The target is the CRISPR-associated endoribonuclease Cas2 from Haliscomenobacteraceae.

Target sequence: MHLISYDIQDDALRLQLAKLLIQFGLHRIQYSVFMGRLKASRLPKLQKALQSLQAGKRWHSEDSIMLLPLHQYSEDNLEFIGPLPDRWLEITEKIHTLIL

Starting binder sequence: SREEENRRAGQILLALARSIAKNADKATNEMIVSDFVALLLVAARLGRENFEELAREIFDFAERKFSPEELEELRRKAEQIRRAAFS

Co-folded model of the target and the binder:
């Protein structure tokens, strides 16, 4: 399980980043927050793609991307108290639809 | 609304924190601290209320589970995040 949180000033870059995260099968839980499962073989590809965005002309010095791993055990016995968030079942399921 | 989305995201982070606590026997305390810090970093971007609610949940567990040294490390990291986000 990974959490991704970003703060990007440029609107076009922010949209490009969101599309990239969706293509990797991650789910938006807030405007600038994504989460989901990433296979170990895909993580380096995502990291390279994020570094390319950081190297681009649209990157501002105050921009940031956090890519935060959560351990596999953290998904076991998940319980939600209260109304289910949008797409909770997709986020918590073991298989992601990959769109490439 | 933005506030509703932040609150829903905060509830997801709370559910993750509770799962980490429930499965703590499957992990080292270093792994648990790492996961809690990741949740706190994201919660800080959702606003002070969501951050402090998550922090309270995390520390309620940590005070029962961690050694004094581990607890102090987590407190230091949480305070660094709080200062960076809300000061």
């Amino acid at each position: 399980m990974h959490l991704i949180s970003y703060d990007i000033q440029d609107d076009a870059l922010r949209l490009q980043l969101a599309k990239l995260l969706i293509q990797f099968g991650l789910h938006r839980i807030q405007y600038s927050v994504f989460m989901g499962r990433l296979k170990a073989s895909r993580l380096p590809k995502l990291q390279k793609a994020l570094q390319s965005l950081q190297a681009g002309k649209r990157w501002h010095s105050e921009d940031s991307i956090m890519l935060l791993p959560l351990h596999q055990y953290s998904e076991d016995n998940l319980e939600f108290i209260g109304p289910l968030p949008d797409r909770w079942l997709e986020i918590t399921e073991k298989i992601h639809t990959l769109i490439l | 609304s933005r506030e509703e989305e932040n609150r829903r995201a905060g509830q997801i982070l709370l559910a993750l924190a509770r799962s980490i606590a429930k499965n703590a026997d499957k992990a080292t305390n270093e792994m648990i601290v790492s996961d809690f810090v990741a949740l706190l970093l994201v919660a800080a971007r959702l606003g002070r209320e969501n951050f402090e609610e998550l922090a309270r949940e995390i520390f309620d567990f940590a005070e029962r589970k961690f050694s004094p040294e581990e607890l102090e490390e987590l407190r230091r990291k949480a305070e660094q995040i709080r200062r960076a986000a809300f000061s």

All structures here are computed, and the effect of each swap is judged from the predicted interface rather than measured.

## Candidate 1

A9S/L16T is predicted to be very harmful relative to the starting binder, the initial baseline. In binder helix 1, A9 packs against target I29 and L16 against target L78. The variant has no reliable modelled pose, and adding hydroxyl groups at these nonpolar contacts may be why.

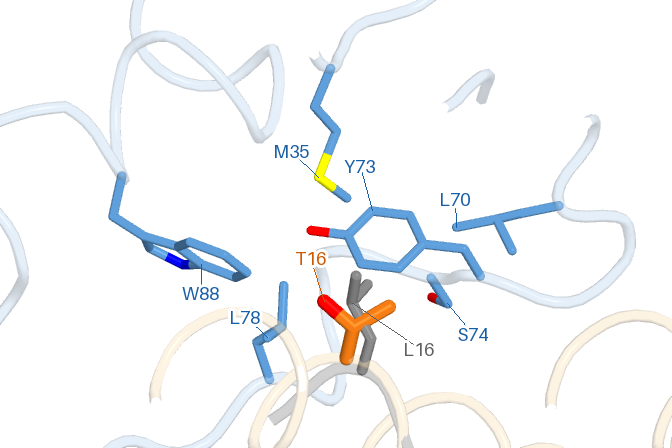
L16T near target M35, L70, L78 and W88, with the old side chain gray, the new one orange and target residues blue. Only one of the repeated predictions is pictured each time, with dashes for its possible hydrogen bonds; a bond that most other predictions lack is treated as absent in the text.

## Candidate 2

The model rates E5R/K22E/N23Y/K26F as strongly harmful and cannot place the binder confidently. In the baseline, K22 and K26 form salt bridges with target E79 and D76, while N23 hydrogen-bonds to the D76 backbone and N77. Removing both positive charges and the amide probably spoils the match to this acidic loop.

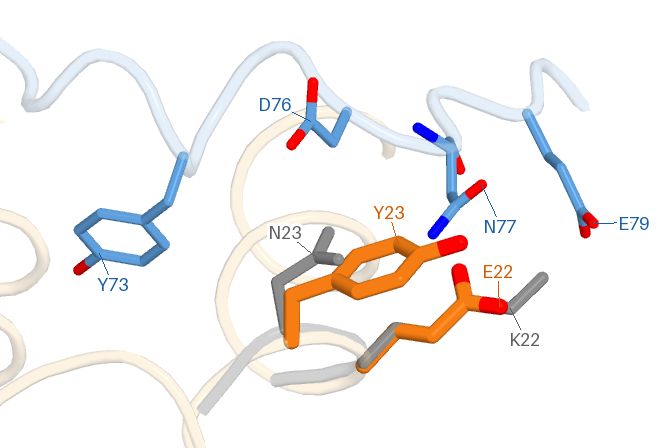
N23Y and K22E, overlaid on the baseline pose, near target Y73, D76, N77 and E79.

## Candidate 3

Q11M/I32D/L41V/R45N is predicted to do severe harm, leaving the pose uncertain. On binder helix 2, L41 rests on target M66 and L68, and R45 hydrogen-bonds to target S5 and S64. Shorter side chains may not reach these strand residues, although the other swaps could also contribute.

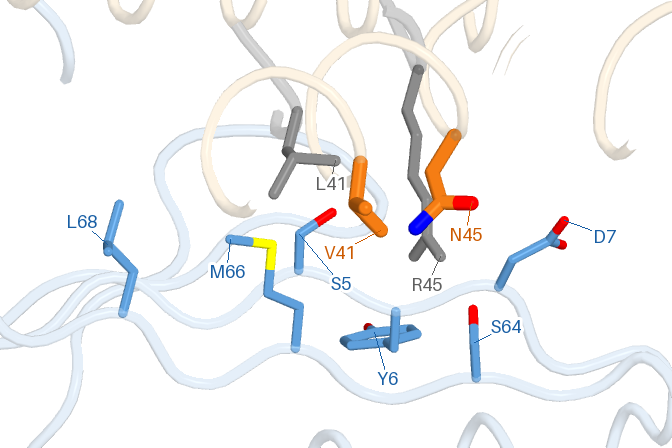
R45N and L41V beside target S5, Y6, D7, S64, M66 and L68.

## Candidate 4

For R2Y/E5H/L13Q/I32V, the prediction is very harmful, with no dependable pose. R2 packs on target Y31, but the other replaced residues only graze the target, so the contacts offer little explanation.

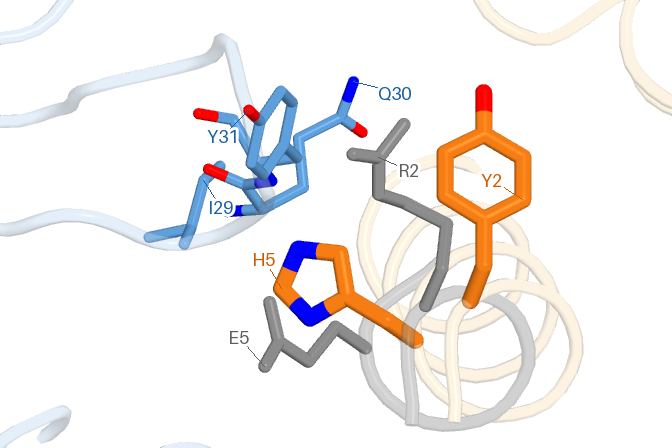
E5H and R2Y near target I29, Q30 and Y31.

## Candidate 5

L16Q/I32V is predicted to be highly harmful, and its placement is unresolved. Binder I32 only brushes target Y73 and changes conservatively. The likelier cause is a polar amide replacing the leucine that packs on target L78.

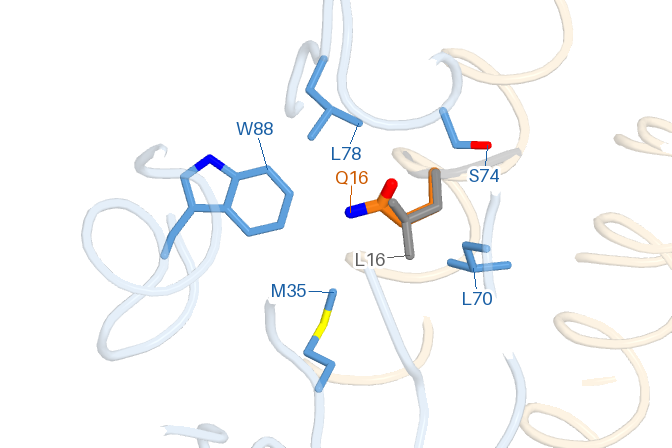
L16Q, overlaid on the baseline pose, among target M35, L70, S74, L78 and W88.

## Candidate 6

A9V/A15F/L16E/A38E comes out as very harmful in the prediction, with no trustworthy pose. Glutamates replace L16 and A38, which face target L78 and L68, and burying charge against leucines is generally costly. The added bulk at binder positions 9 and 15 may also interfere.

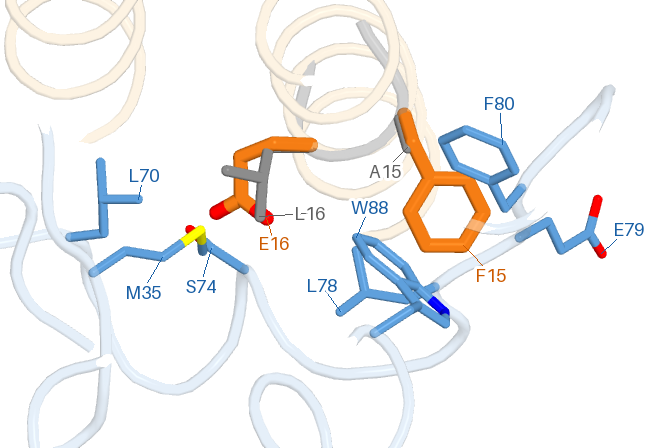
L16E and A15F, overlaid on the baseline pose, near target L78, E79, F80 and W88.

## Candidate 7

Severe harm is predicted for R8Q/K22F/D35N/A38V, which the model cannot dock reliably. The swaps remove the charges that pair R8 with target D86 and K22 with target E79. They also alter D35, whose carboxylate accepts hydrogen bonds around target H71, Y73 and S74, a role an amide may fill poorly.

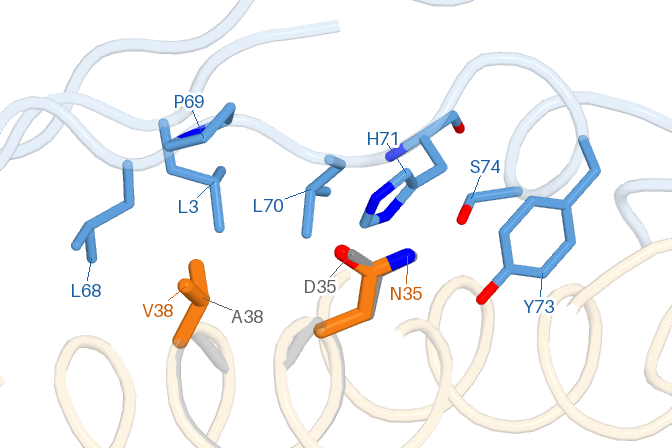
D35N and A38V, overlaid on the baseline pose, near target L68, L70, H71, Y73 and S74.

## Candidate 8

E5R/D60E is predicted to be harmful. R5 packs on target Y31, which E5 only skimmed, and binder I12 gains contact with target F80, but binder D35 loses its hydrogen bond to target S74. That loss may outweigh the new packing. Position 60, in helix 3, has no lasting target contact with either side chain.

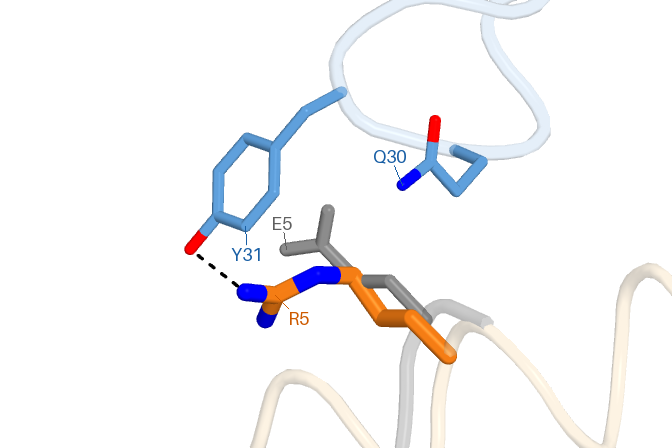
E5R next to target Q30 and Y31.

## Candidate 9

In the model, I12W/R45Y is very harmful and yields no credible pose. I12 fits among target I29, M35, P85 and W88, where tryptophan may be too large. Tyrosine also lacks the charge and flexibility of R45, which reaches target S5 and S64.

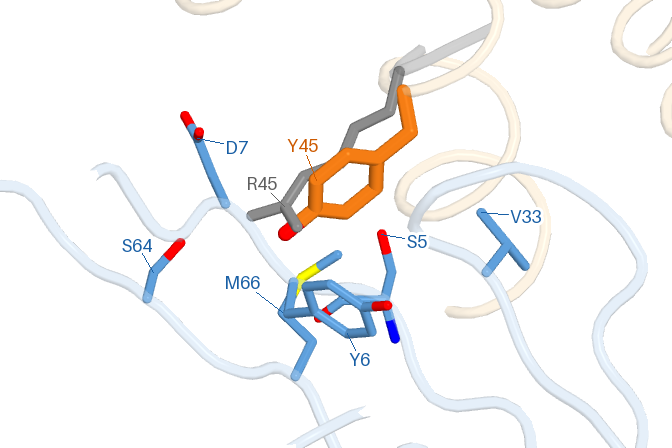
R45Y, overlaid on the baseline pose, near target S5, Y6, D7, V33 and S64.

## Candidate 10

E5Q/L16Y/L39M/L46A is predicted to be strongly harmful, with the binding mode left unclear. It replaces binder leucines that pack on target L78, L70 and Q30, respectively. Every replacement of L16 so far has fared badly, suggesting a close fit there, though none is tested alone.

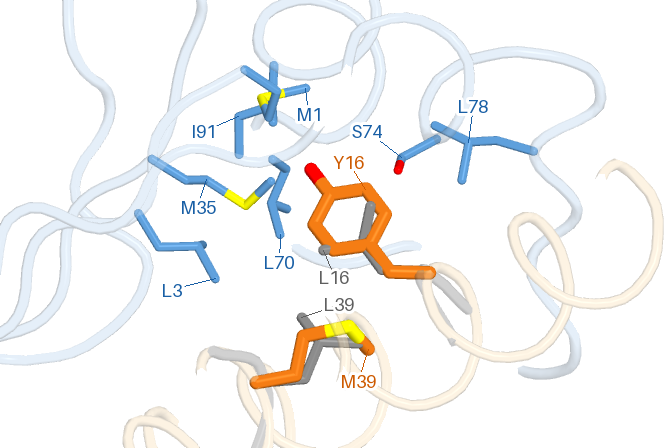
L16Y and L39M, overlaid on the baseline pose, near target L3, M35, L70 and L78.

## Candidate 11

The computed effect of R2K/L13F/M31I/L41E is harmful. K2 still meets target Y31, and F13 gains packing on target I29. However, I31 keeps target H71 but loses Y73, and E41 keeps target M66 but loses L68. Binder L16 also trades target L78 for M35. Thinner packing along helix 2 is a plausible cost.

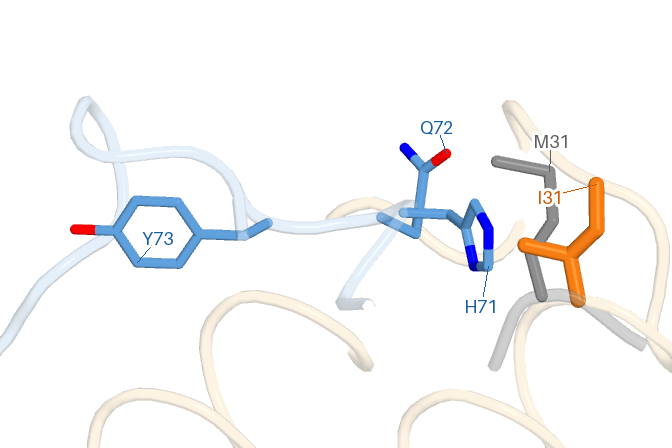
M31I beside target H71, Q72 and Y73.

## Candidate 12

A9M/N23W is predicted to be very harmful, and no pose can be trusted. Methionine may crowd target I29, where alanine fits, and tryptophan is unlikely to reproduce the hydrogen bonds from N23 to target D76 and N77.

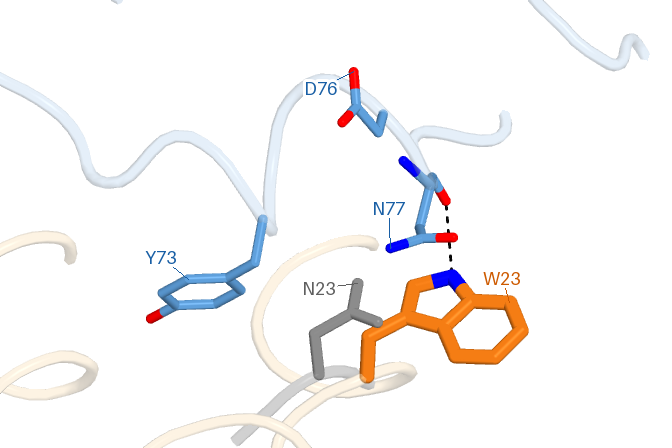
N23W near target Y73, D76 and N77.

## Candidate 13

L39I/R45K is predicted to be helpful and becomes the baseline. I39 only grazes target L3 and L70, whereas leucine packed on L70. K45 gives up the arginine's contacts with target S5, S64 and M66 and hydrogen-bonds to the backbone of target Y6. The slimmer cation may suit this site, but the sparser contacts do not readily explain the gain, and neither swap is isolated.

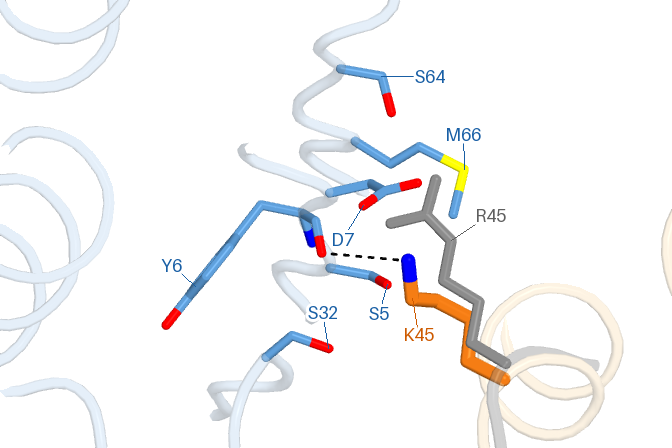
R45K among target S5, Y6, D7, S32, S64 and M66.

## Candidate 14

Against the new baseline, E5M/V33M is predicted to be harmful. M5 gains packing on target Q30 and Y31, while binder position 33 stays off the interface. Binder S19 and N23 lose their hydrogen bonds to the target D76 backbone, and binder I20 loses target S74. Loosening at this end of helix 1 may be responsible.

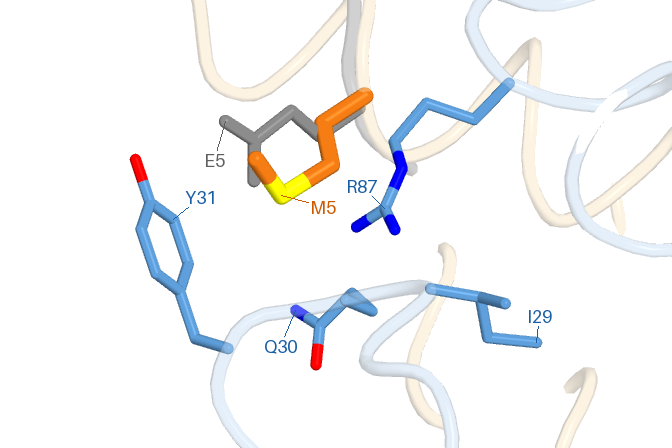
E5M near target I29, Q30, Y31 and R87.

## Candidate 15

E5P/D35Y proves very harmful in the prediction, and the pose shifts. Y35 keeps a hydrogen bond to the target H71 backbone and adds bonds to target P69 and N77, but loses the aspartate's bonds to Y73 and S74. Binder I20 also parts from those residues, suggesting that the ring displaces the binder. P5 scarcely contacts the target and could distort helix 1.

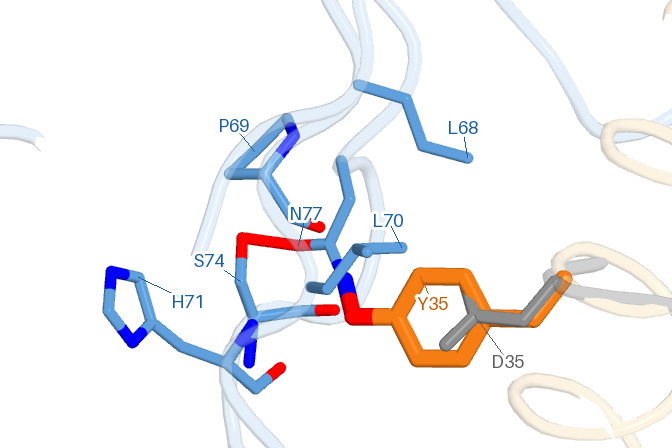
D35Y, with the old binder overlaid on the new pose, near target P69, L70, H71, S74 and N77.

## Candidate 16

The model finds E5M/R8I/A21K/A44P helpful, and all of these swaps are carried forward. M5 packs on target Q30 and Y31, and I8 packs on target P85, where R8 had only been brushing L84. K21 and P44 make no lasting target contact, but binder K45 gains a backbone hydrogen bond to target Q30 and packing on target V33, while binder N6 loses its bond to Q30.

Extra nonpolar packing may contribute. Yet E5M makes the same contacts in candidate 14, so they do not guarantee a gain.

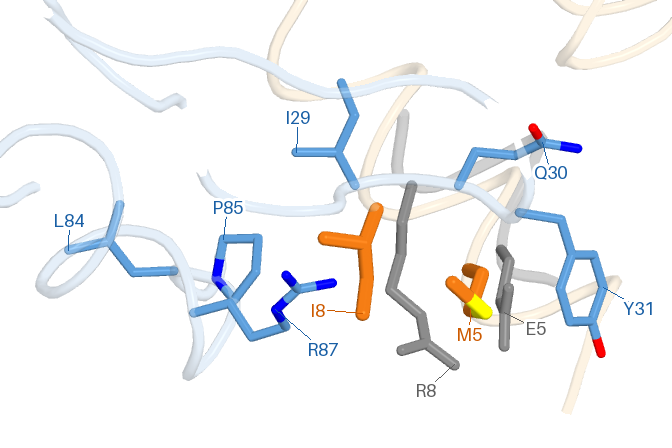
E5M and R8I near target I29, Q30, Y31, L84 and P85.

## Candidate 17

S19A/I39L is predicted to be harmful compared with this baseline. Restoring leucine recovers packing on target L70, but A19 cannot make the serine's hydrogen bonds to the backbone of target S74 and D76. Binder D35 also loses its bond to S74. The missing hydroxyl is a likely cause, though the reversion may share responsibility.

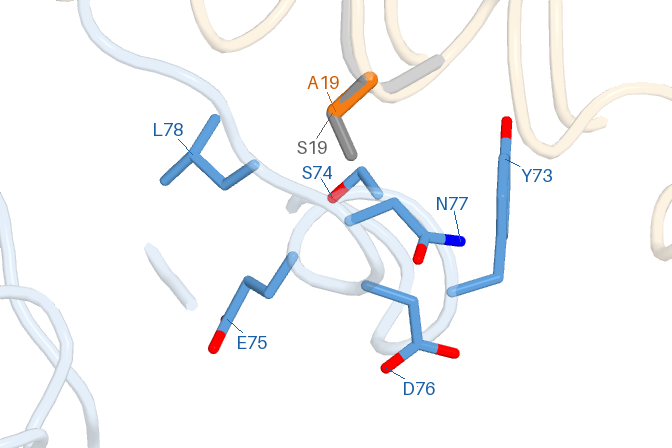
S19A beside target S74, E75, D76, N77 and L78.

## Candidate 18

A9N/K22D is expected to be very harmful, with no convincing modelled pose. D22 replaces a salt bridge to target E79 with probable repulsion, and N9 brings a larger, polar group to target I29.

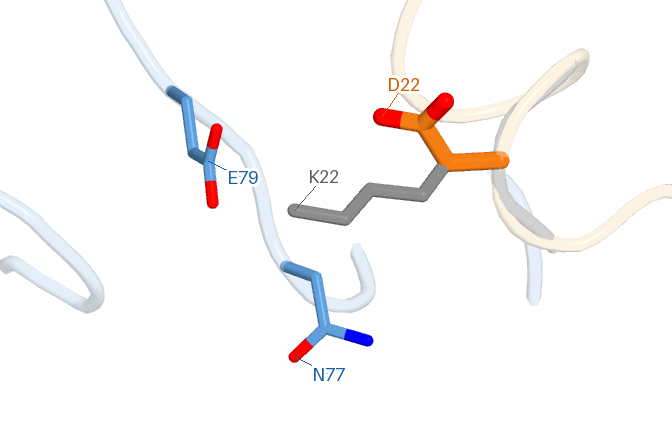
K22D, overlaid on the baseline pose, near target N77 and E79.

## Candidate 19

M5R/Q11N is predicted to be severely harmful. N11 gains packing on target F80, but R5 loses the methionine's contacts with target Q30 and Y31. Farther along the interface, binder N23 and K26 lose packing and a salt bridge with target D76, and binder D35 loses its bond to target S74. The damage appears to extend well beyond the swapped sites.

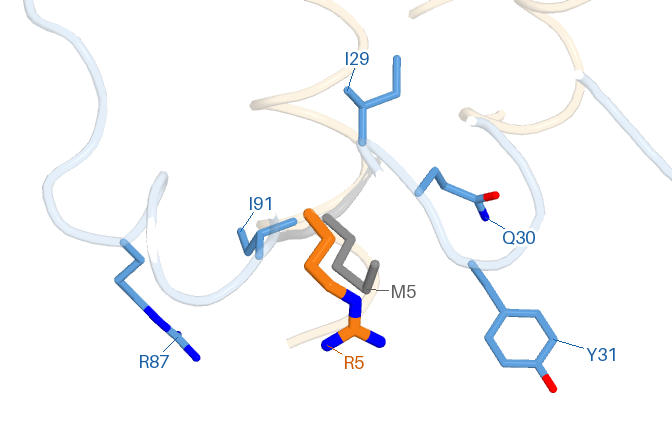
M5R near target I29, Q30, Y31, R87 and I91.

## Final design and target preferences

The best design is candidate 16, which carries E5M/R8I/A21K/L39I/A44P/R45K. Its interface is confidently modelled and is predicted to be far better than that of the starting binder.

Final binder sequence: SREEMNRIAGQILLALARSIKKNADKATNEMIVSDFVAILLVAPKLGRENFEELAREIFDFAERKFSPEELEELRRKAEQIRRAAFS

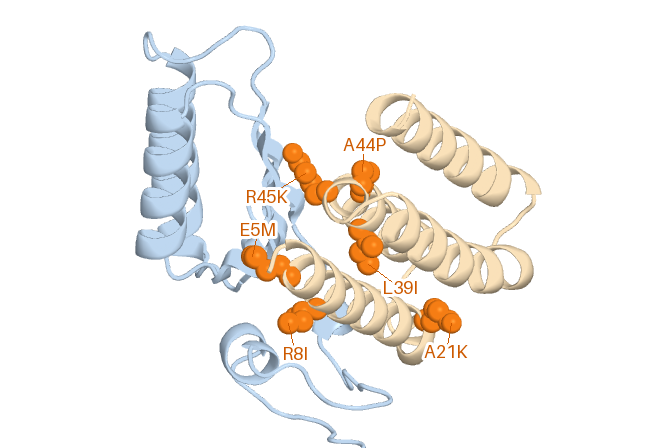
The final complex, with the target pale blue, the binder pale orange and side chains that differ from the start as orange spheres.

The predictions favor closely fitted nonpolar side chains along binder helix 1: M5 on target Q30 and Y31, I8 on P85, a small A9 on I29, I12 on M35 and W88, and L16 on L78. The same helix then needs polar groups, with S19 and N23 hydrogen-bonding to the backbone around target D76, and K22 and K26 pairing with target E79 and D76.

On helix 2, they favor M31 against target H71 and Y73, and a compact D35 carboxylate bonding to target H71, Y73 and S74. Nonpolar A38, L41 and V42 cover target L68, M66, L3 and V33. A flexible cation suits position 45, where lysine reaches target Y6, D7 and S32 in the final model.

The predictions disfavor polar groups at binder positions 9 and 16, acids at 22, 38 and 41, and aromatic rings at 12, 16, 23, 35 and 45. New packing elsewhere does not generally make up for lost hydrogen bonds around target S74 and D76. Because every candidate combines swaps, these preferences for individual positions remain inferences.